# Substitutions in a nanobody directed at a bacterial globin

A glutamate midway along an acidic helix face marked the centre of the site on this target, a globin from an Alphaproteobacteria bacterium. Leucines lay beside it, with a methionine-rich N-terminal loop nearby. All structures and binding effects described here were predicted, and none was measured.

Target sequence: MTIMSVQGENILESLELVSEAQGDLTEPVYAILFDAHPELEPLFALDTDGGVRGSMLQYALECIMDYIGDRTLVTNFVSSSRYVHHGYGVPEHDFDDFFVAIKQCCQATLGARWTDAMDAEWQAMLKDLSNMKGI

Starting nanobody: QVKLQESGGGLVQPGGSLRLSCASSVPVSSLYAMGWYRQAPGKQRELVAGIRKLGLIKYADSVKGRFTISRDDAKNTVFLQMNSLTTEDTAVYYCNAQLRKDGDIIDYWGQGTQVTVSS

The predicted pose of the binder on its target:
């Protein structure tokens, strides 16, 4: 029996396993992001209920799903604006840092279940996304 | 342990449409994947369409743009909407479900439903 495989299978599998192990990734992703980039935390001072942070994470996850799918939307999302613009004035390179934080969160969640194949596919995707900076 | 009940097959003229259904005995949201395969006389069983746990969809090239797979988690059912049918679509269509158990992927199959496209 042939297992249904897709481009980016190891990224998809990592996300599926994370979804089984962890409900909402918003707090752990932003904890990783702010630990690596503490200058970003004050930009969310008015996000007292976490709604903006949750929406930005959901947008990034949809970008990842489009990337491993048919890639009809991801280039437009990434190249015309480097992150989900919200009025916070976040520099474009911080969009890339957000995807790095998501990868690190997935890796930490899975522990021993994180494979070299997952790591390689995530790294290749992050490189592709960083190159979609537009002109 | 996963039981699949297919319905919706039948006889249809070229250019017509059919909708196949596959009801699962377990929550479809808990399955690794679900999909539709088909087998025409004298041919090997082939993937038609599949849907992964997080909703990623894959189609065989021969059905892209004509067939649509969808999932209704509340009804524990996967559907295959088949439009613009041709005689080449004539086959037995099988529902498949895959369950991850202890690192392994285990396949479950329905009994199959006949689709006949006849001019």
């Amino acid at each position: 029996m042939t297992i249904m495989s897709v481009q980016g299978e190891n990224i998809l599998e990592s996300l599926e396993l994370v979804s089984e192990a962890q409900g909402d990734l918003t707090e752990p992703v932003y904890a990783i992001l702010f630990d690596a980039h503490p200058e970003l935390e004050p930009l969310f001072a008015l996000d007292t209920d976490g709604g903006v942070r949750g929406s930005m994470l959901q947008y990034a996850l949809e970008c990842i799903m489009d990337y491993i799918g048919d890639r009809t939307l991801v280039t437009n999302f990434v190249s015309s604006s480097r992150y989900v613009h919200h009025g916070y004035g976040v520099p474009e390179h911080d969009f890339d840092d957000f995807f790095v934080a998501i990868k690190q969160c997935c890796q930490a969640t899975l522990g021993a279940r994180w494979t070299d194949a997952m790591d390689a596919e995530w790294q290749a995707m992050l490189k592709d996304l960083s190159n979609m900076k537009g002109i | 342990q996963v039981k699949l009940q297919e319905s919706g097959g039948g006889l249809v003229q070229p250019g017509g449409s059919l909708r196949l259904s596959c009801a699962s005995s377990v929550p479809v949201s808990s399955l690794y994947a679900m999909g539709w395969y088909r087998q025409a006389p004298g041919k090997q069983r082939e993937l038609v369409a599949g849907i992964r746990k997080l909703g990623l969809i894959k189609y065989a090239d021969s059905v892209k743009g004509r067939f649509t797979i969808s999932r209704d988690d509340a009804k524990n059912t996967v559907f295959l909407q088949m439009n613009s049918l041709t005689t080449e679509d004539t086959a037995v269509y099988y529902c498949n479900a895959q369950l991850r158990k202890d690192g392994d992927i285990i396949d479950y199959w329905g009994q199959g439903t006949q689709v006949t496209v006849s001019s």

Numbering is sequential along each chain and follows no antibody scheme. At the start, the binder's Y32 (CDR1), R52 and K53 (CDR2) and R100 (CDR3) faced target glutamates. Its L54 and L56 met nonpolar helix residues, while Y37, K58, D107 and W109 met the target's N-terminal loop. Each trial was compared with the parent sequence, the best design up to that point.

## 1. Y32→R

Y32→R made the nanobody far more likely to bind, by the model. This CDR1 position exchanged a hydrogen bond to target E9 for a salt bridge, suggesting that a positive charge suited the acidic surface. The binder's R100 also gained a salt bridge to target E16, while its L56 left target L12. The variant became the parent sequence.

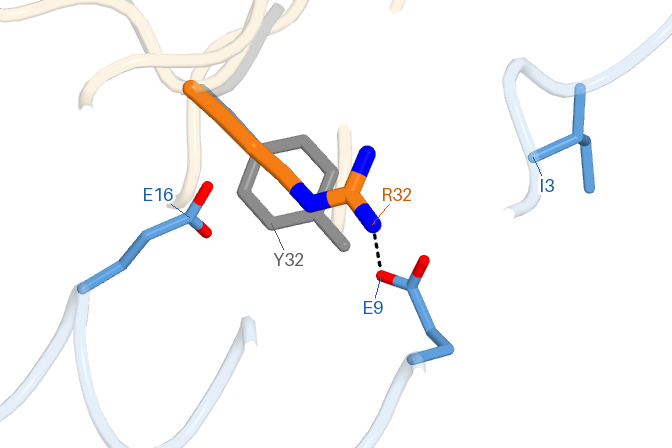
Y32→R near target I3, E9 and E16, with the old side chain in gray, the new one in orange and target residues in blue. Here and below, any dashes link polar atoms that lie close in one sampled model; only those that persist from model to model count as bonds in the text.

## 2. G50→R/R100→G

With G50→R/R100→G, predicted binding became much less likely. G50 in CDR2 had grazed target M4, and R100 had formed salt bridges to target E13 and E16 while resting against L17. The variant could not be placed reliably. Crowding at position 50 or loss of the CDR3 charge could have been responsible.

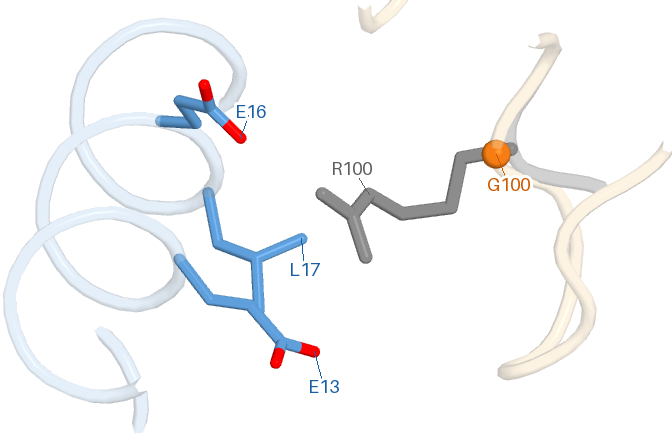
R100→G, overlaid on the parent's pose, with target E13, E16 and L17.

## 3. R52→H

R52→H sharply lowered the modelled likelihood of binding. Histidine kept the contacts with target M4 and L12, but offered a hydrogen bond to E16 in place of arginine's salt bridges to E9 and E16. The binder's R32 also switched from target E9 to E16. A shorter, mostly neutral side chain apparently could not hold this charged network together.

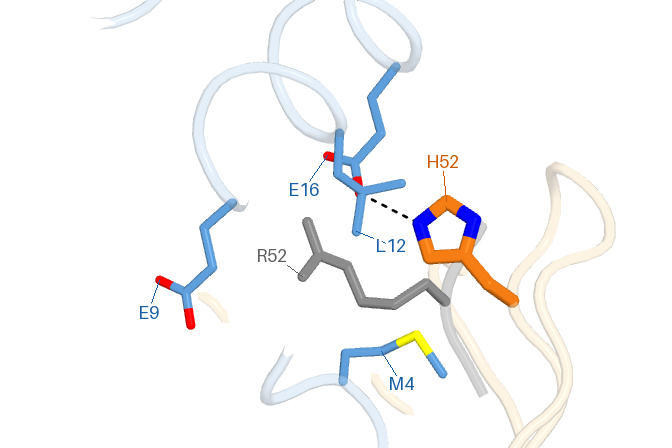
R52→H with target M4, E9, L12 and E16.

## 4. L54→I

The L54→I variant was far less likely to bind, by the model. This CDR2 leucine had nestled against target L15, E16 and M65, and its replacement left no dependable binding geometry. Isoleucine is similarly hydrophobic but branches closer to the backbone, so the fit or the loop conformation probably depended on leucine's shape.

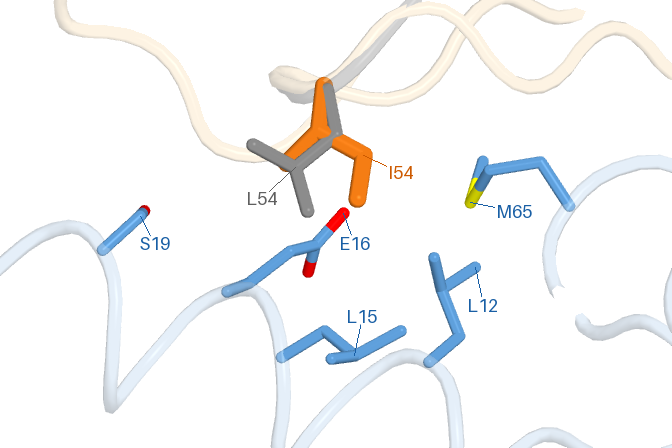
L54→I with target L12, L15, E16, S19 and M65.

## 5. R100→G

On its own, R100→G made binding much less likely in the model. Glycine retained none of the arginine's contacts with target E13, E16 and L17, and a new contact between binder L47 and target I3 did not compensate. This substitution could therefore have accounted for a large drop in trial 2 even without G50→R.

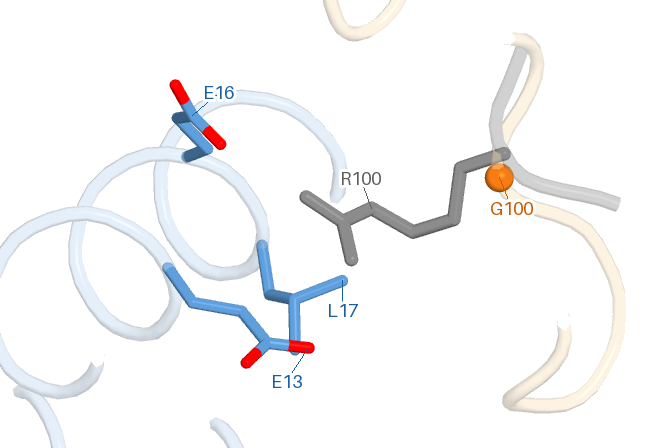
R100→G with target E13, E16 and L17.

## 6. R32→Y/K53→R/L54→R

The model rated R32→Y/K53→R/L54→R far less likely to bind, and its placement was uncertain. The substitutions removed R32's salt bridge to target E9, altered the lysine paired with target E20, and put a charge beside target L15 and M65. Reversing trial 1 and losing L54 were both plausible causes; K53→R could not be judged separately.

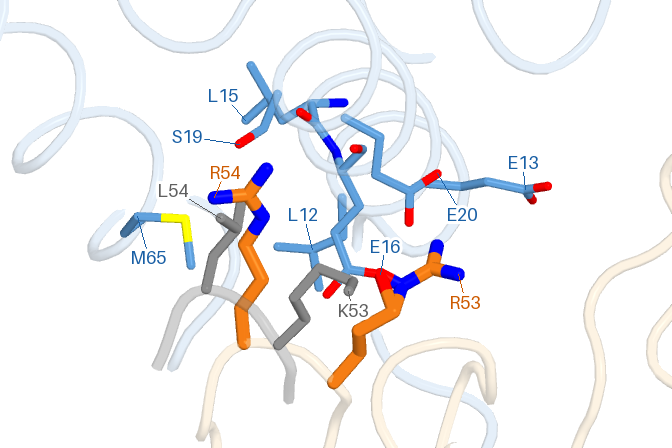
L54→R and K53→R with target L12, E13, L15, E16, S19, E20 and M65.

## 7. L56→D/R100→Y

L56→D/R100→Y brought a steep fall in the predicted chance of binding. L56 in CDR2 had lain against target M65 and I68, and R100 had paired with target E13 and E16. No reliable complex emerged. Adding a negative charge while removing a positive one probably suited the acidic site poorly.

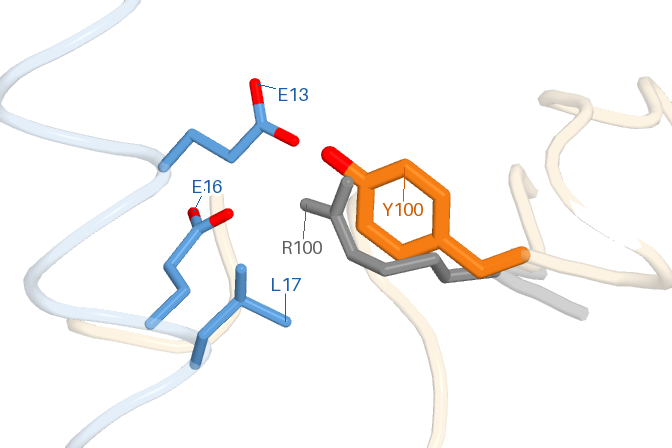
R100→Y, overlaid on the parent's pose, with target E13, E16 and L17.

## 8. G50→I/I51→W/I57→E

After G50→I/I51→W/I57→E, the nanobody was much less likely to bind, by the model. All three CDR2 residues had only brushed target M4, so their contacts did not explain why the variant lacked a settled position. Added bulk may have distorted CDR2.

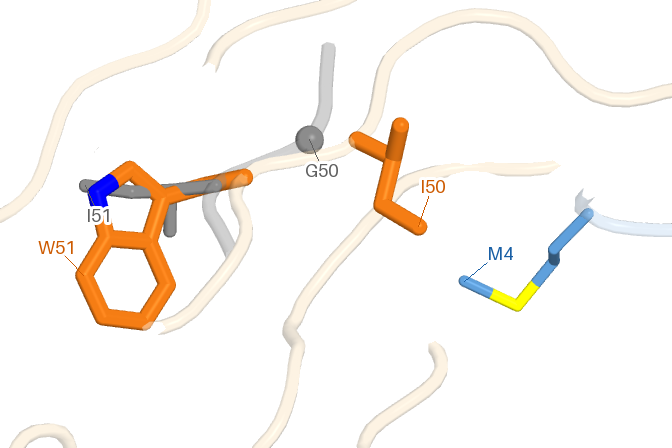
G50→I and I51→W with target M4.

## 9. L54→T/L56→G

Binding was predicted to be far less likely with L54→T/L56→G. Together, these leucines had covered target L15, M65 and I68, and the smaller replacements yielded no trustworthy arrangement. They offered less nonpolar surface, and threonine shares the branching of the isoleucine in trial 4, though neither effect was isolated.

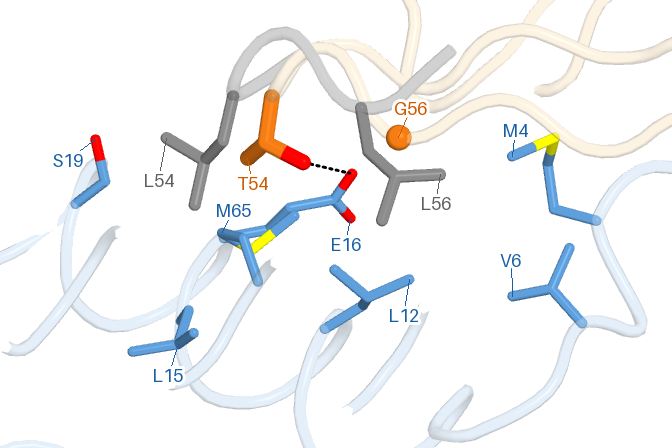
L54→T and L56→G with target M4, V6, L12, L15, E16, S19 and M65.

## 10. R32→S/I51→V/L56→Y

R32→S/I51→V/L56→Y left the design much less likely to bind in the model, with its orientation unresolved. Serine could not reproduce R32's salt bridge to target E9, valine trimmed a residue marginal to target M4, and tyrosine enlarged one beside target M65 and I68. Trial 1 made the lost charge a plausible contributor.

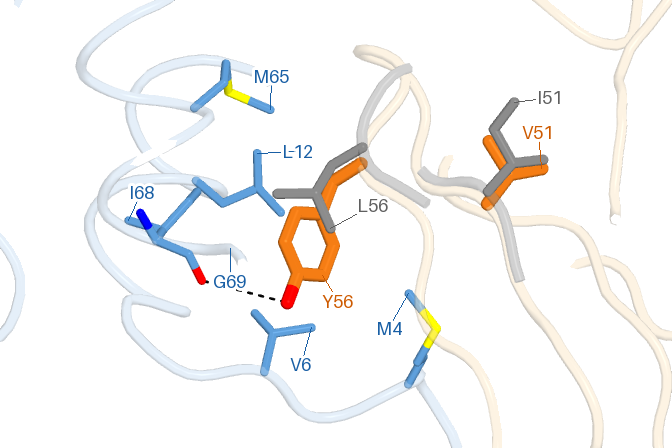
L56→Y and I51→V with target M4, V6, L12, M65, I68 and G69.

## 11. I57→K/K58→L

I57→K/K58→L made the nanobody more likely to bind, by the model. At the end of CDR2, L58 gave up lysine's hydrogen bond to the target S5 backbone but lay against both M4 and V6. K57 made no persistent contact. Binder Y37 and L47 also met target M4, suggesting a better hydrophobic enclosure, although the added charge at 57 may have contributed. Both substitutions entered the parent sequence.

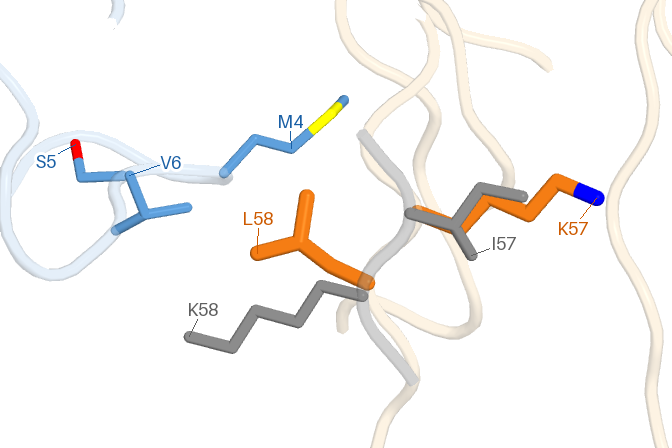
K58→L and I57→K with target M4, S5 and V6.

## 12. R32→Y/R100→Y

For R32→Y/R100→Y, the computed likelihood of binding dropped greatly, and no convincing complex was found. The arginines had paired with target E9, E13 and E16. Tyrosine can donate a hydrogen bond but lacks their charge, a likely explanation consistent with trials 1 and 5.

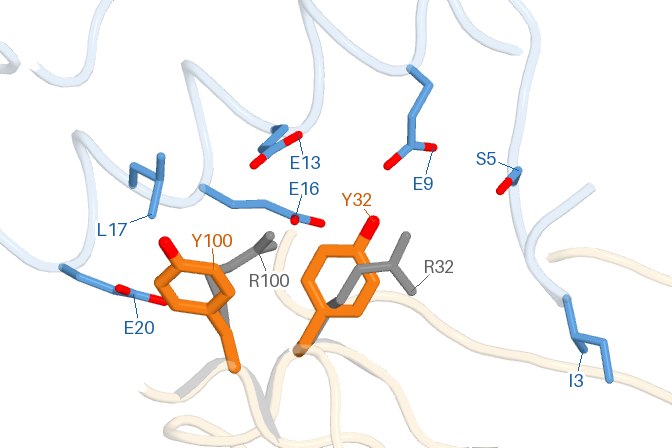
R100→Y and R32→Y, overlaid on the parent's pose, with target I3, S5, E9, E13, E16, L17 and E20.

## 13. R52→W

R52→W rendered the design far less likely to bind, by the model. Tryptophan touched target V6 but lost the salt bridges to E9 and E16, the M4 backbone hydrogen bond and the L12 contact. As with histidine, binder R32 moved from target E9 to E16, suggesting that R52 helped organize its neighbours.

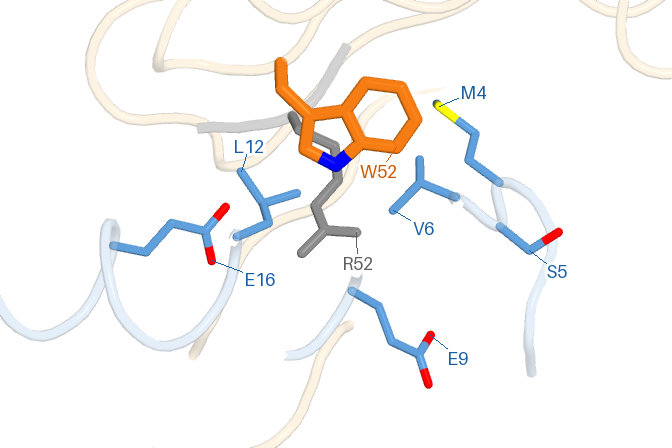
R52→W with target M4, S5, V6, E9, L12 and E16.

## 14. A33→R/L56→Y/L58→K

The model found A33→R/L56→Y/L58→K much less likely to bind and could not position it with certainty. A33 in CDR1, L56 and L58 had formed nonpolar contacts with target M4 and V6. Larger or charged side chains may have disrupted this patch, but their individual effects remained unknown.

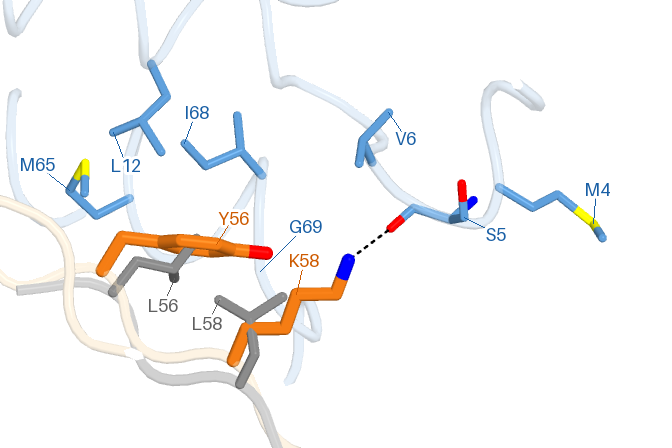
L56→Y and L58→K with target M4, S5, V6, L12, M65, I68 and G69.

## 15. A33→G/L56→N/D107→Q

With A33→G/L56→N/D107→Q, binding became more likely in the model. G33 only skimmed target M4, N56 contacted target L12 instead of V6, and Q107 in CDR3 lightly met target M1 and I3, where aspartate had no lasting contact. Binder R32 gained a hydrogen bond to the target M4 backbone. Extra room near M4 or removal of a negative charge may have helped. All three substitutions were retained.

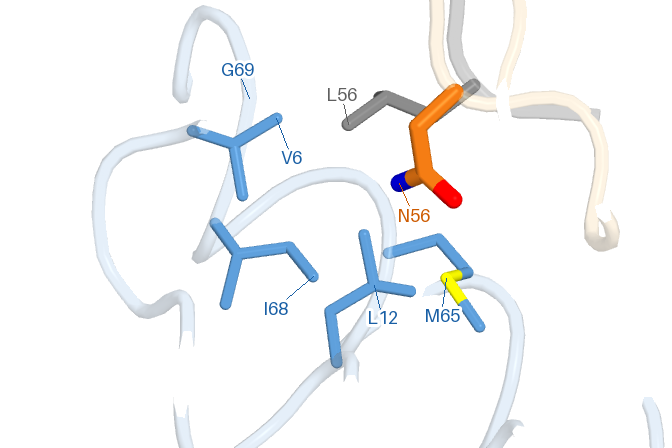
L56→N with target V6, L12, M65, I68 and G69.

## Final design and preferences of the site

The trial 15 variant was the best overall, with a confidently predicted interface, and was far more likely to bind than the starting nanobody, by the model. It carried Y32→R/A33→G/L56→N/I57→K/K58→L/D107→Q.

Final sequence: QVKLQESGGGLVQPGGSLRLSCASSVPVSSLRGMGWYRQAPGKQRELVAGIRKLGNKLYADSVKGRFTISRDDAKNTVFLQMNSLTTEDTAVYYCNAQLRKDGDIIQYWGQGTQVTVSS

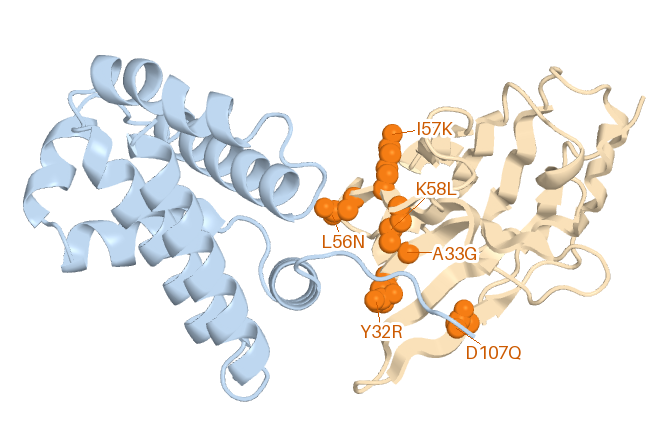
The final complex, with the target in pale blue, the binder in pale orange and side chains differing from the start as orange spheres.

The predictions favored long, positively charged side chains opposite the acidic helix: binder R32 against target E9, R52 against E9 and E16, and R100 against E13 and E16. Binder K53 paired with target E20 but was never varied alone. Leucine was preferred at binder position 54, against target L15 and M65.

The target's N-terminal loop was matched by nonpolar surface and backbone hydrogen bonds. Binder L47 and L58 covered target M4, framework Y37, R45 and W109 met M1, and R32, R52 and Q98 bonded to the M4 backbone. Position 56 tolerated asparagine, at least in combination.

The predictions argued against replacing R32, R52 or R100 with the uncharged residues tried, or L54 even with isoleucine. Larger side chains at binder positions 33, 50, 51 and 56, and added acidic residues in CDR2, were disfavored on weaker evidence, having been tested only alongside other substitutions.